# Mutational analysis of a minibinder against an ASCH domain-containing protein

The target is an ASCH domain-containing protein from Pseudomonadota.

Target sequence: MMLIKREVLEAIKRGEITVQFRRWKRATVRPGGTLKTKVGVLSIGRMDPITVEAVTDEDCRKAGFVDKPDFIKWLATMKDGELCRIEIGYLGEVAP

Starting binder: SFYAGLANLSDAAFSAAIRREIHAAQREADKAGPGGREVLKRALARLYRDARRALRGNPEKQDLLESVMIEEGHKIFDDEEIALILQ

The two are predicted to dock like this:
Amino acid sequence: MMLIKREVLEAIKRGEITVQFRRWKRATVRPGGTLKTKVGVLSIGRMDPITVEAVTDEDCRKAGFVDKPDFIKWLATMKDGELCRIEIGYLGEVAP
Amino acid sequence: SFYAGLANLSDAAFSAAIRREIHAAQREADKAGPGGREVLKRALARLYRDARRALRGNPEKQDLLESVMIEEGHKIFDDEEIALILQ
Repeated sequence: MMLIKREVLEAIKRGEITVQFRRWKRATVRPGGTLKTKVGVLSIGRMDPITVEAVTDEDCRKAGFVDKPDFIKWLATMKDGELCRIEIGYLGEVAP
Repeated sequence: SFYAGLANLSDAAFSAAIRREIHAAQREADKAGPGGREVLKRALARLYRDARRALRGNPEKQDLLESVMIEEGHKIFDDEEIALILQ
């Protein structure tokens, strides 16, 4: 499972966010898996360990950050762990 | 009490109030030494439970509560731990 705040979930649903970053010791989702959320079902695409140096401004914007400096400020507040770049998509609402 | 006015706060004031309670719980847990992590988990679970109850009938504020607690929780805990806190 991945916990994602509603504002980000809505942006994923709109296609505005297509990347998420997590700093974790153990991944809680798998590449090619799905994630059931309040706004519908998300797809989990590729999941790549990544260094801070390799993170681009474009990836940061795809994750909802203004730029890489904005991402760095956020990352500095996160607990220790391996930085992971996660591709996220929206598959649709859960049927009644 | 702290809970009685939550629903009437602006989103900004609400978020700030919840963050202050989380940070206060962190300071108290730090004083506990060994076992402080579990003390904090229980304190945050109580905060979440009581705040959700006070926000009964207010789904927008309940979503904001969850968002603030997920955001702050990621600074300290794994998703599995946060999920248990937010049960």

All structures and binding changes are computational predictions rather than laboratory measurements.

## Helices 1, 3 and 4

The first mutant, S67E+I76A, takes the starting binder as its reference. Binder Ser67 touches target Lys5 and hydrogen-bonds to the Arg6 backbone, while Ile76 grazes target Lys79. Carrying both mutations, the modelled complex appears far less stable. No reliable binding arrangement emerges, so contacts cannot explain the loss.

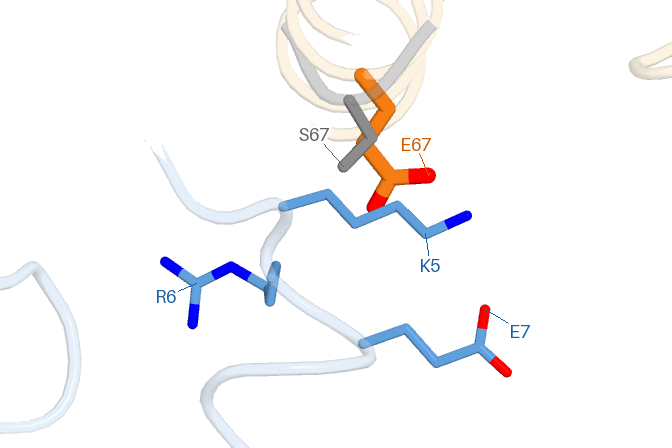
S67E near target Lys5, Arg6 and Glu7, with the old side chain gray, the new one orange and target residues blue. The close-ups each come from a single predicted structure, whose polar contacts are dashed; some don't hold up in repeat predictions, and the text doesn't count them.

M69F replaces a helix 3 methionine that has no consistent target contact. The binder ends up with better predicted binding and becomes the reference. Phe69 also lacks a consistent partner, so the benefit may be indirect, perhaps through the binder's own packing.

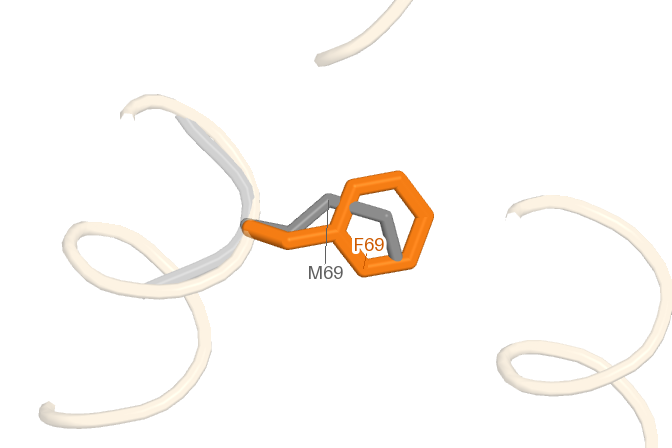
M69F, with no target residue close enough to draw.

I82V shortens a helix 4 side chain resting against target Leu3. Upon this mutation, the complex is predicted to form less readily. Val82 still reaches Leu3, which gains contact with binder His74 but loses it with binder Asp79. Valine probably covers the leucine less completely.

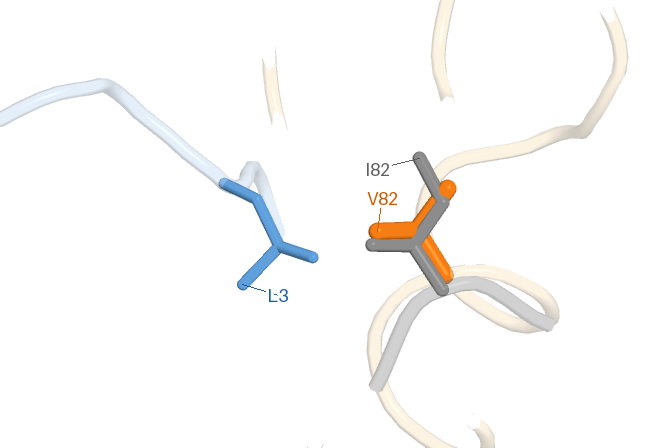
I82V beside target Leu3.

S67T+K75R alters the serine at target Lys5 and Arg6 and a helix 3 lysine lying against target Thr77. Computationally, this mutant binds unfavorably compared with the reference. Both positions keep their packing, but Thr67 lacks the backbone hydrogen bond. That loss may outweigh new salt bridges from binder Glu71 and Asp79 to target Lys5 and Arg22, although Arg75 could also contribute.

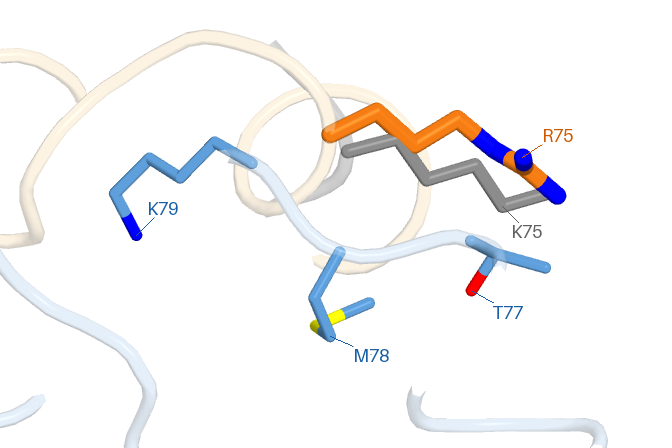
K75R near target Thr77, Met78 and Lys79.

A13E adds charge at a helix 1 position without lasting target contact. It leaves the predicted hold on the target about as it was and is not retained. Glu13 likewise finds no partner, which plausibly explains the indifference.

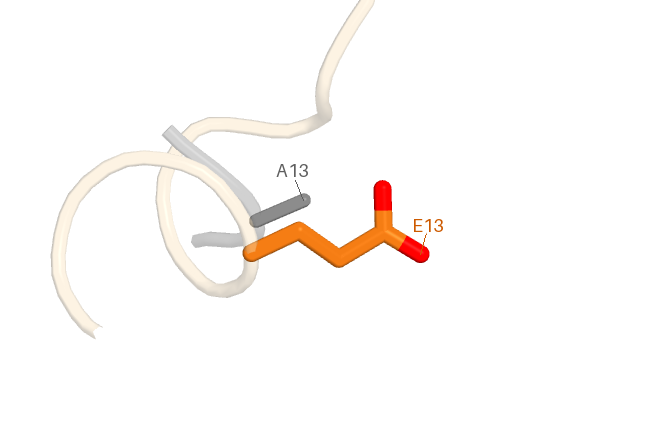
A13E, with no target residue within drawing range.

## The loop before helix 4 and its flanks

D78E lengthens an acidic loop residue that only brushes target Lys79. Carrying D78E, the modelled complex appears more stable, and this mutant becomes the reference. Glu78 lies against target Trp24, Lys25 and Lys79, hydrogen-bonds to the Lys25 backbone and forms a salt bridge with Lys79. Binder Lys75 also gains contact with target Met78. The extra methylene apparently brings the carboxylate within reach of partners that aspartate misses.

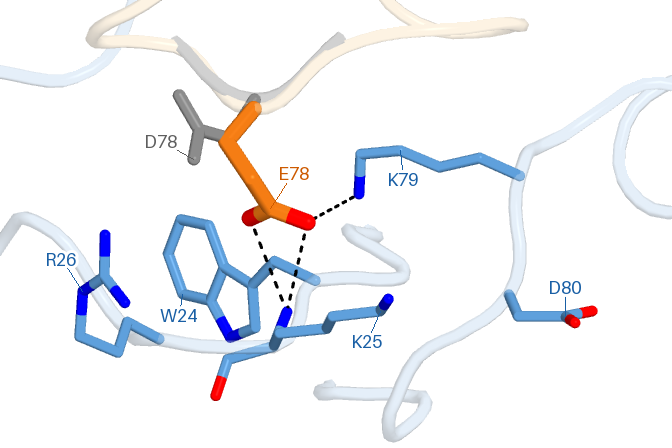
D78E among target Trp24, Lys25, Arg26 and Lys79.

E78M+A83R replaces that glutamate and a helix 4 alanine touching target Met1. The binder ends up with far worse predicted binding. Met78 of the binder still touches target Trp24 and Lys79, and Arg83 hydrogen-bonds to the target Met1 backbone. Losing the glutamate's polar bonds is a likely cause, though neither mutation is isolated.

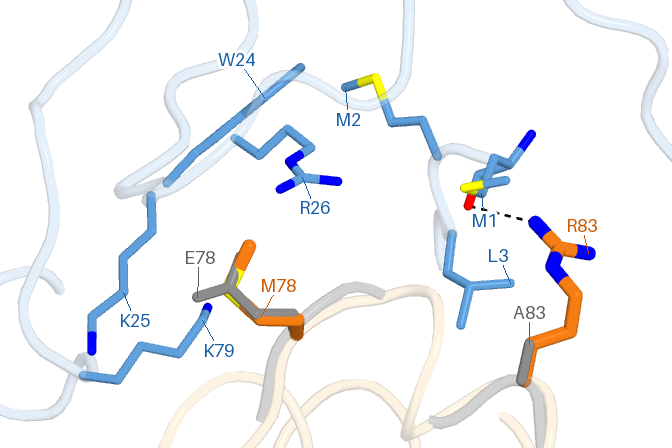
E78M+A83R with target Met1, Trp24, Lys25 and Lys79.

K75S trims a lysine that contacts target Thr77 and Met78 and shares a backbone hydrogen bond with target Lys79. Upon K75S, the complex is expected to form less readily. Ser75 scarcely reaches these residues, and the backbone bond shifts to binder His74. Serine seems too short to supply the packing.

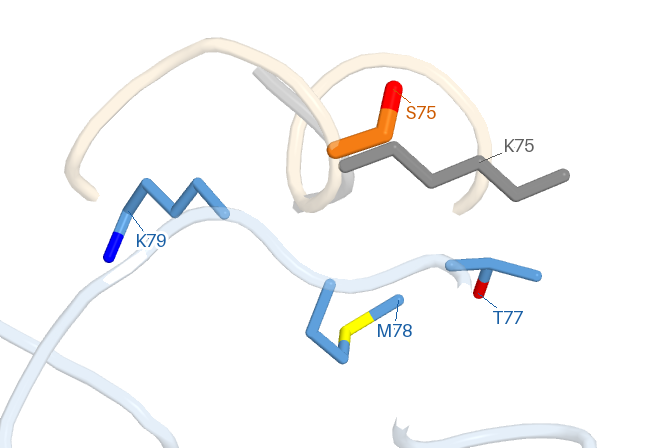
K75S facing target Thr77, Met78 and Lys79.

H74F replaces a helix 3 histidine that meets target Arg22 in the reference. Computationally, the mutant binds less favorably. Phe74 adds contacts with target Leu3 and Met78, but binder Glu78 loses its salt bridge, and binder Lys75 and Asp79 lose some packing. The nonpolar ring may gain its contacts at its neighbors' expense.

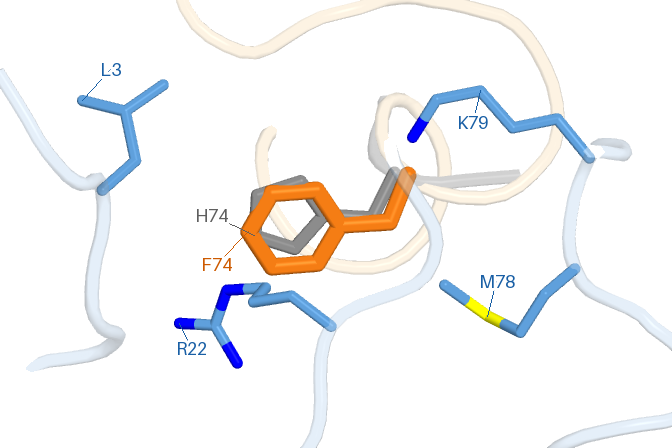
H74F among target Leu3, Arg22, Met78 and Lys79.

D79S removes a helix 4 aspartate that touches target Met2 and Leu3 and hydrogen-bonds to the Leu3 backbone. It leaves the predicted hold far looser. Ser79 only skims target Met1, Leu3 and Thr28, suggesting that the aspartate anchors the target's N-terminal segment.

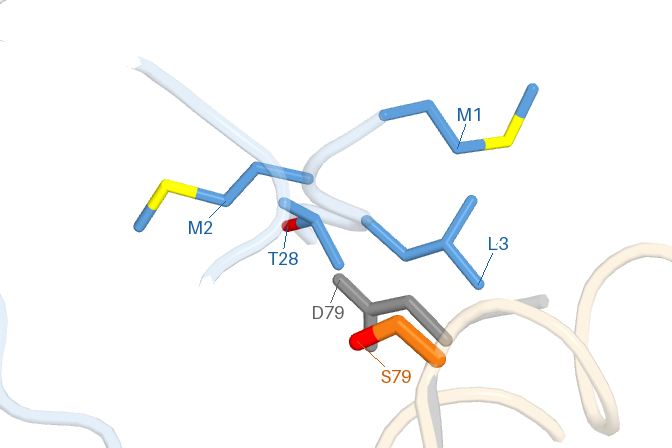
D79S near target Met1, Met2, Leu3 and Thr28.

D63N+E78R neutralizes a helix 3 aspartate that forms salt bridges with target Arg6 and Lys38, and reverses the charge facing target Lys25 and Lys79. Carrying both, the modelled complex appears far less stable. Asn63 loses the bridges, while Arg78 gives up the glutamate's contacts and sits near target Arg26. Lost attraction and added repulsion could both contribute.

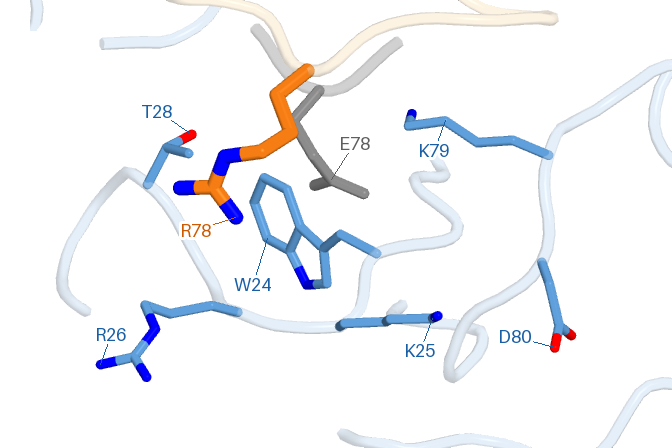
E78R near target Trp24, Lys25, Arg26 and Lys79.

E78Y alone replaces the glutamate bonded to target Lys25 and Lys79. The binder ends up binding far worse in the prediction. Tyr78 touches target Trp24, Lys25, Lys79 and Asp80 and hydrogen-bonds to the Asp80 backbone. Aromatic packing apparently cannot substitute for a carboxylate in this basic patch.

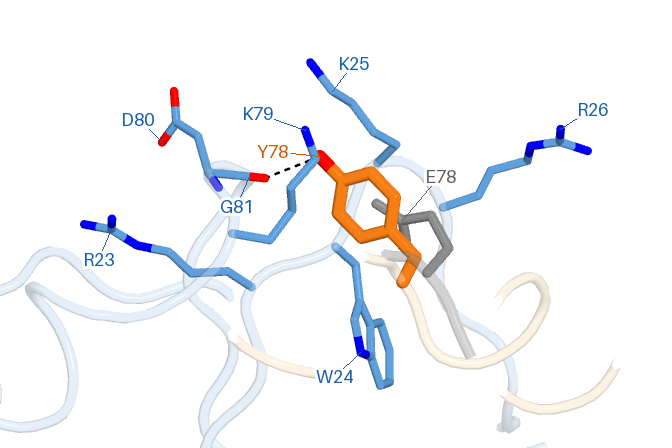
E78Y among target Trp24, Lys25, Lys79 and Asp80.

K75Y+E78Y pairs the same replacement with a tyrosine in place of the lysine against target Thr77 and Met78. Upon these mutations, the complex is predicted to form far less readily than the reference. Tyr75 keeps only target Thr77, and Tyr78 again lacks the salt bridge, a loss the second ring seemingly cannot offset.

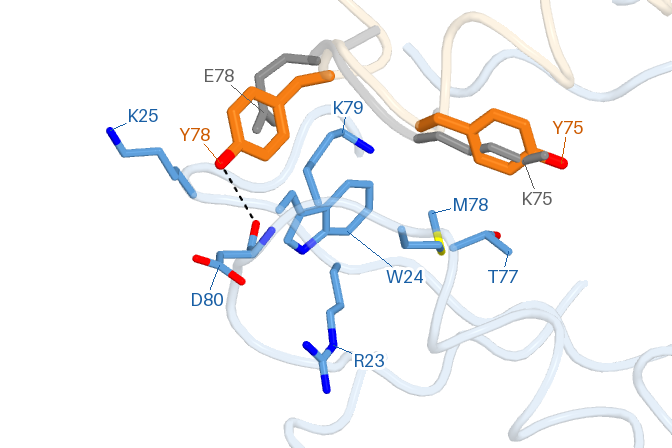
K75Y+E78Y with target Trp24, Lys25, Thr77 and Lys79.

## Along helix 3 and into helix 4

S67D+E80D changes the serine at target Lys5 and Arg6 and shortens a helix 4 glutamate that grazes target Met1 and Arg26. Computationally, the mutant binds favorably compared with the reference and replaces it. Asp67 preserves the serine's contacts, including the backbone hydrogen bond. Binder Asp80 forms a salt bridge with target Arg26, whose backbone now also bonds to binder Glu78. Both aspartates plausibly suit their basic surroundings, but their contributions cannot be separated.

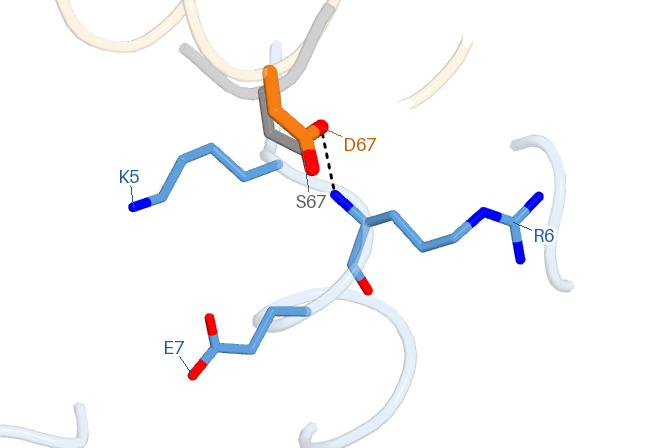
S67D beside target Lys5, Arg6 and Glu7.

D63S removes the aspartate bridging target Arg6 and Lys38. It leaves the predicted hold essentially unchanged and is not carried forward. Ser63 hardly reaches either residue, so these salt bridges appear dispensable. This points to E78R as the likelier cause of the loss with D63N+E78R.

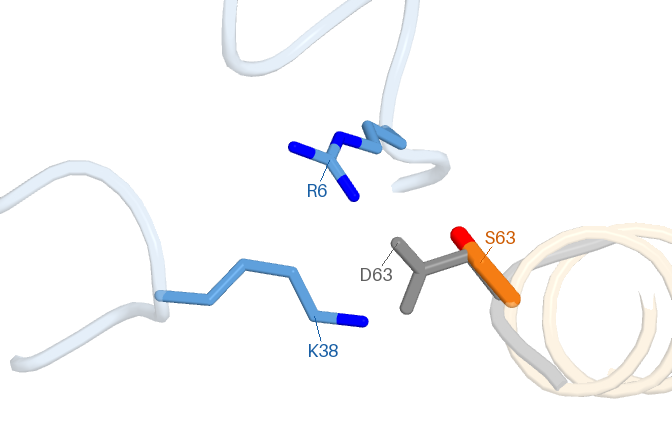
D63S near target Arg6 and Lys38.

I70W enlarges a helix 3 residue nestled against target Leu3 and Lys5. Carrying I70W, the modelled complex appears far less stable. Trp70 additionally reaches target Ile4 and Lys38, but binder Asp79 loses its salt bridge with target Arg22 and its contact with target Thr28. The bulky ring may shift how the binder sits.

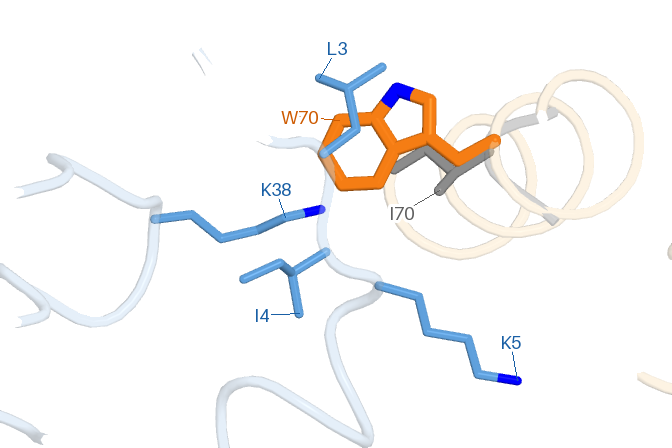
I70W against target Leu3, Ile4, Lys5 and Lys38.

D67E+D79Q lengthens the aspartates bonded to the backbones of target Arg6 and Leu3, respectively. The binder ends up with worse predicted binding. Glu67 bonds to the target Glu7 backbone instead. Gln79 keeps the Leu3 bond and touches target Trp24 and Thr28, but lacks the salt bridge to Arg22. Either the displaced bond or the missing charge could be responsible.

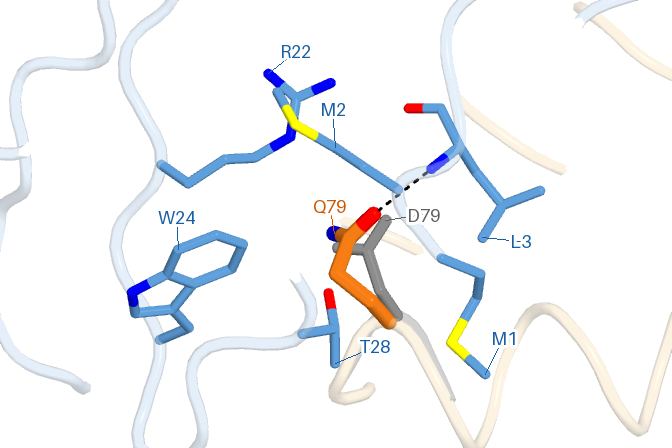
D79Q among target Leu3, Arg22, Trp24 and Thr28.

F77Q+A83V replaces a loop phenylalanine in marginal contact with target Lys79 and the alanine against target Met1. Upon these mutations, the complex is predicted to form far less readily. Gln77 bonds to the backbones of target Lys79 and Asp80, and Val83 adds contact with target Leu3. However, binder Glu78 loses its contact with target Trp24 and its bond to Lys25, suggesting an unfavorable rearrangement of the loop.

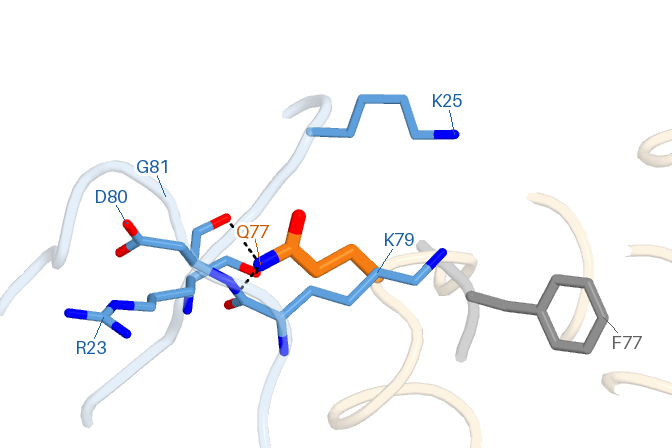
F77Q near target Arg23, Lys25, Lys79 and Asp80.

## The whole interface

The best design carries S67D+M69F+D78E+E80D. It has a confidently modelled interface and is predicted to bind far better than the starting binder.

Final binder: SFYAGLANLSDAAFSAAIRREIHAAQREADKAGPGGREVLKRALARLYRDARRALRGNPEKQDLLEDVFIEEGHKIFEDDEIALILQ

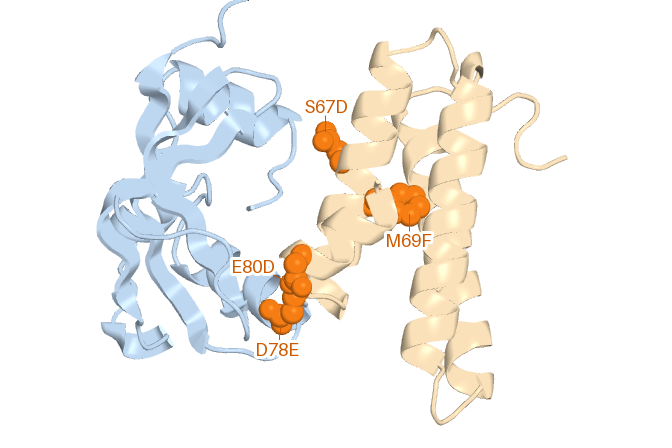
The final complex, with the target pale blue, the binder pale orange and side chains that differ from the start as orange spheres.

The predictions favor acidic side chains of a length that reaches the target's exposed backbone and basic residues. The clearest cases are binder Glu78, at target Lys25, Arg26 and Lys79, and binder Asp79, at target Leu3 and Arg22. Aspartates at binder positions 67 and 80 are favored as a pair, whereas charge at 63 appears optional.

For packing, the predictions favor binder Ile70 and Ile82 around target Leu3, and binder His74 and Lys75 beside target Met78 and Thr77. Binder Phe69 helps without consistent target contact. They disfavor methionine, tyrosine or arginine at 78, shorter side chains at 75, 79 or 82, and larger rings at 70 or 74. Added contacts tend not to improve predicted binding when they cost binder Glu78 or Asp79 its polar bonds.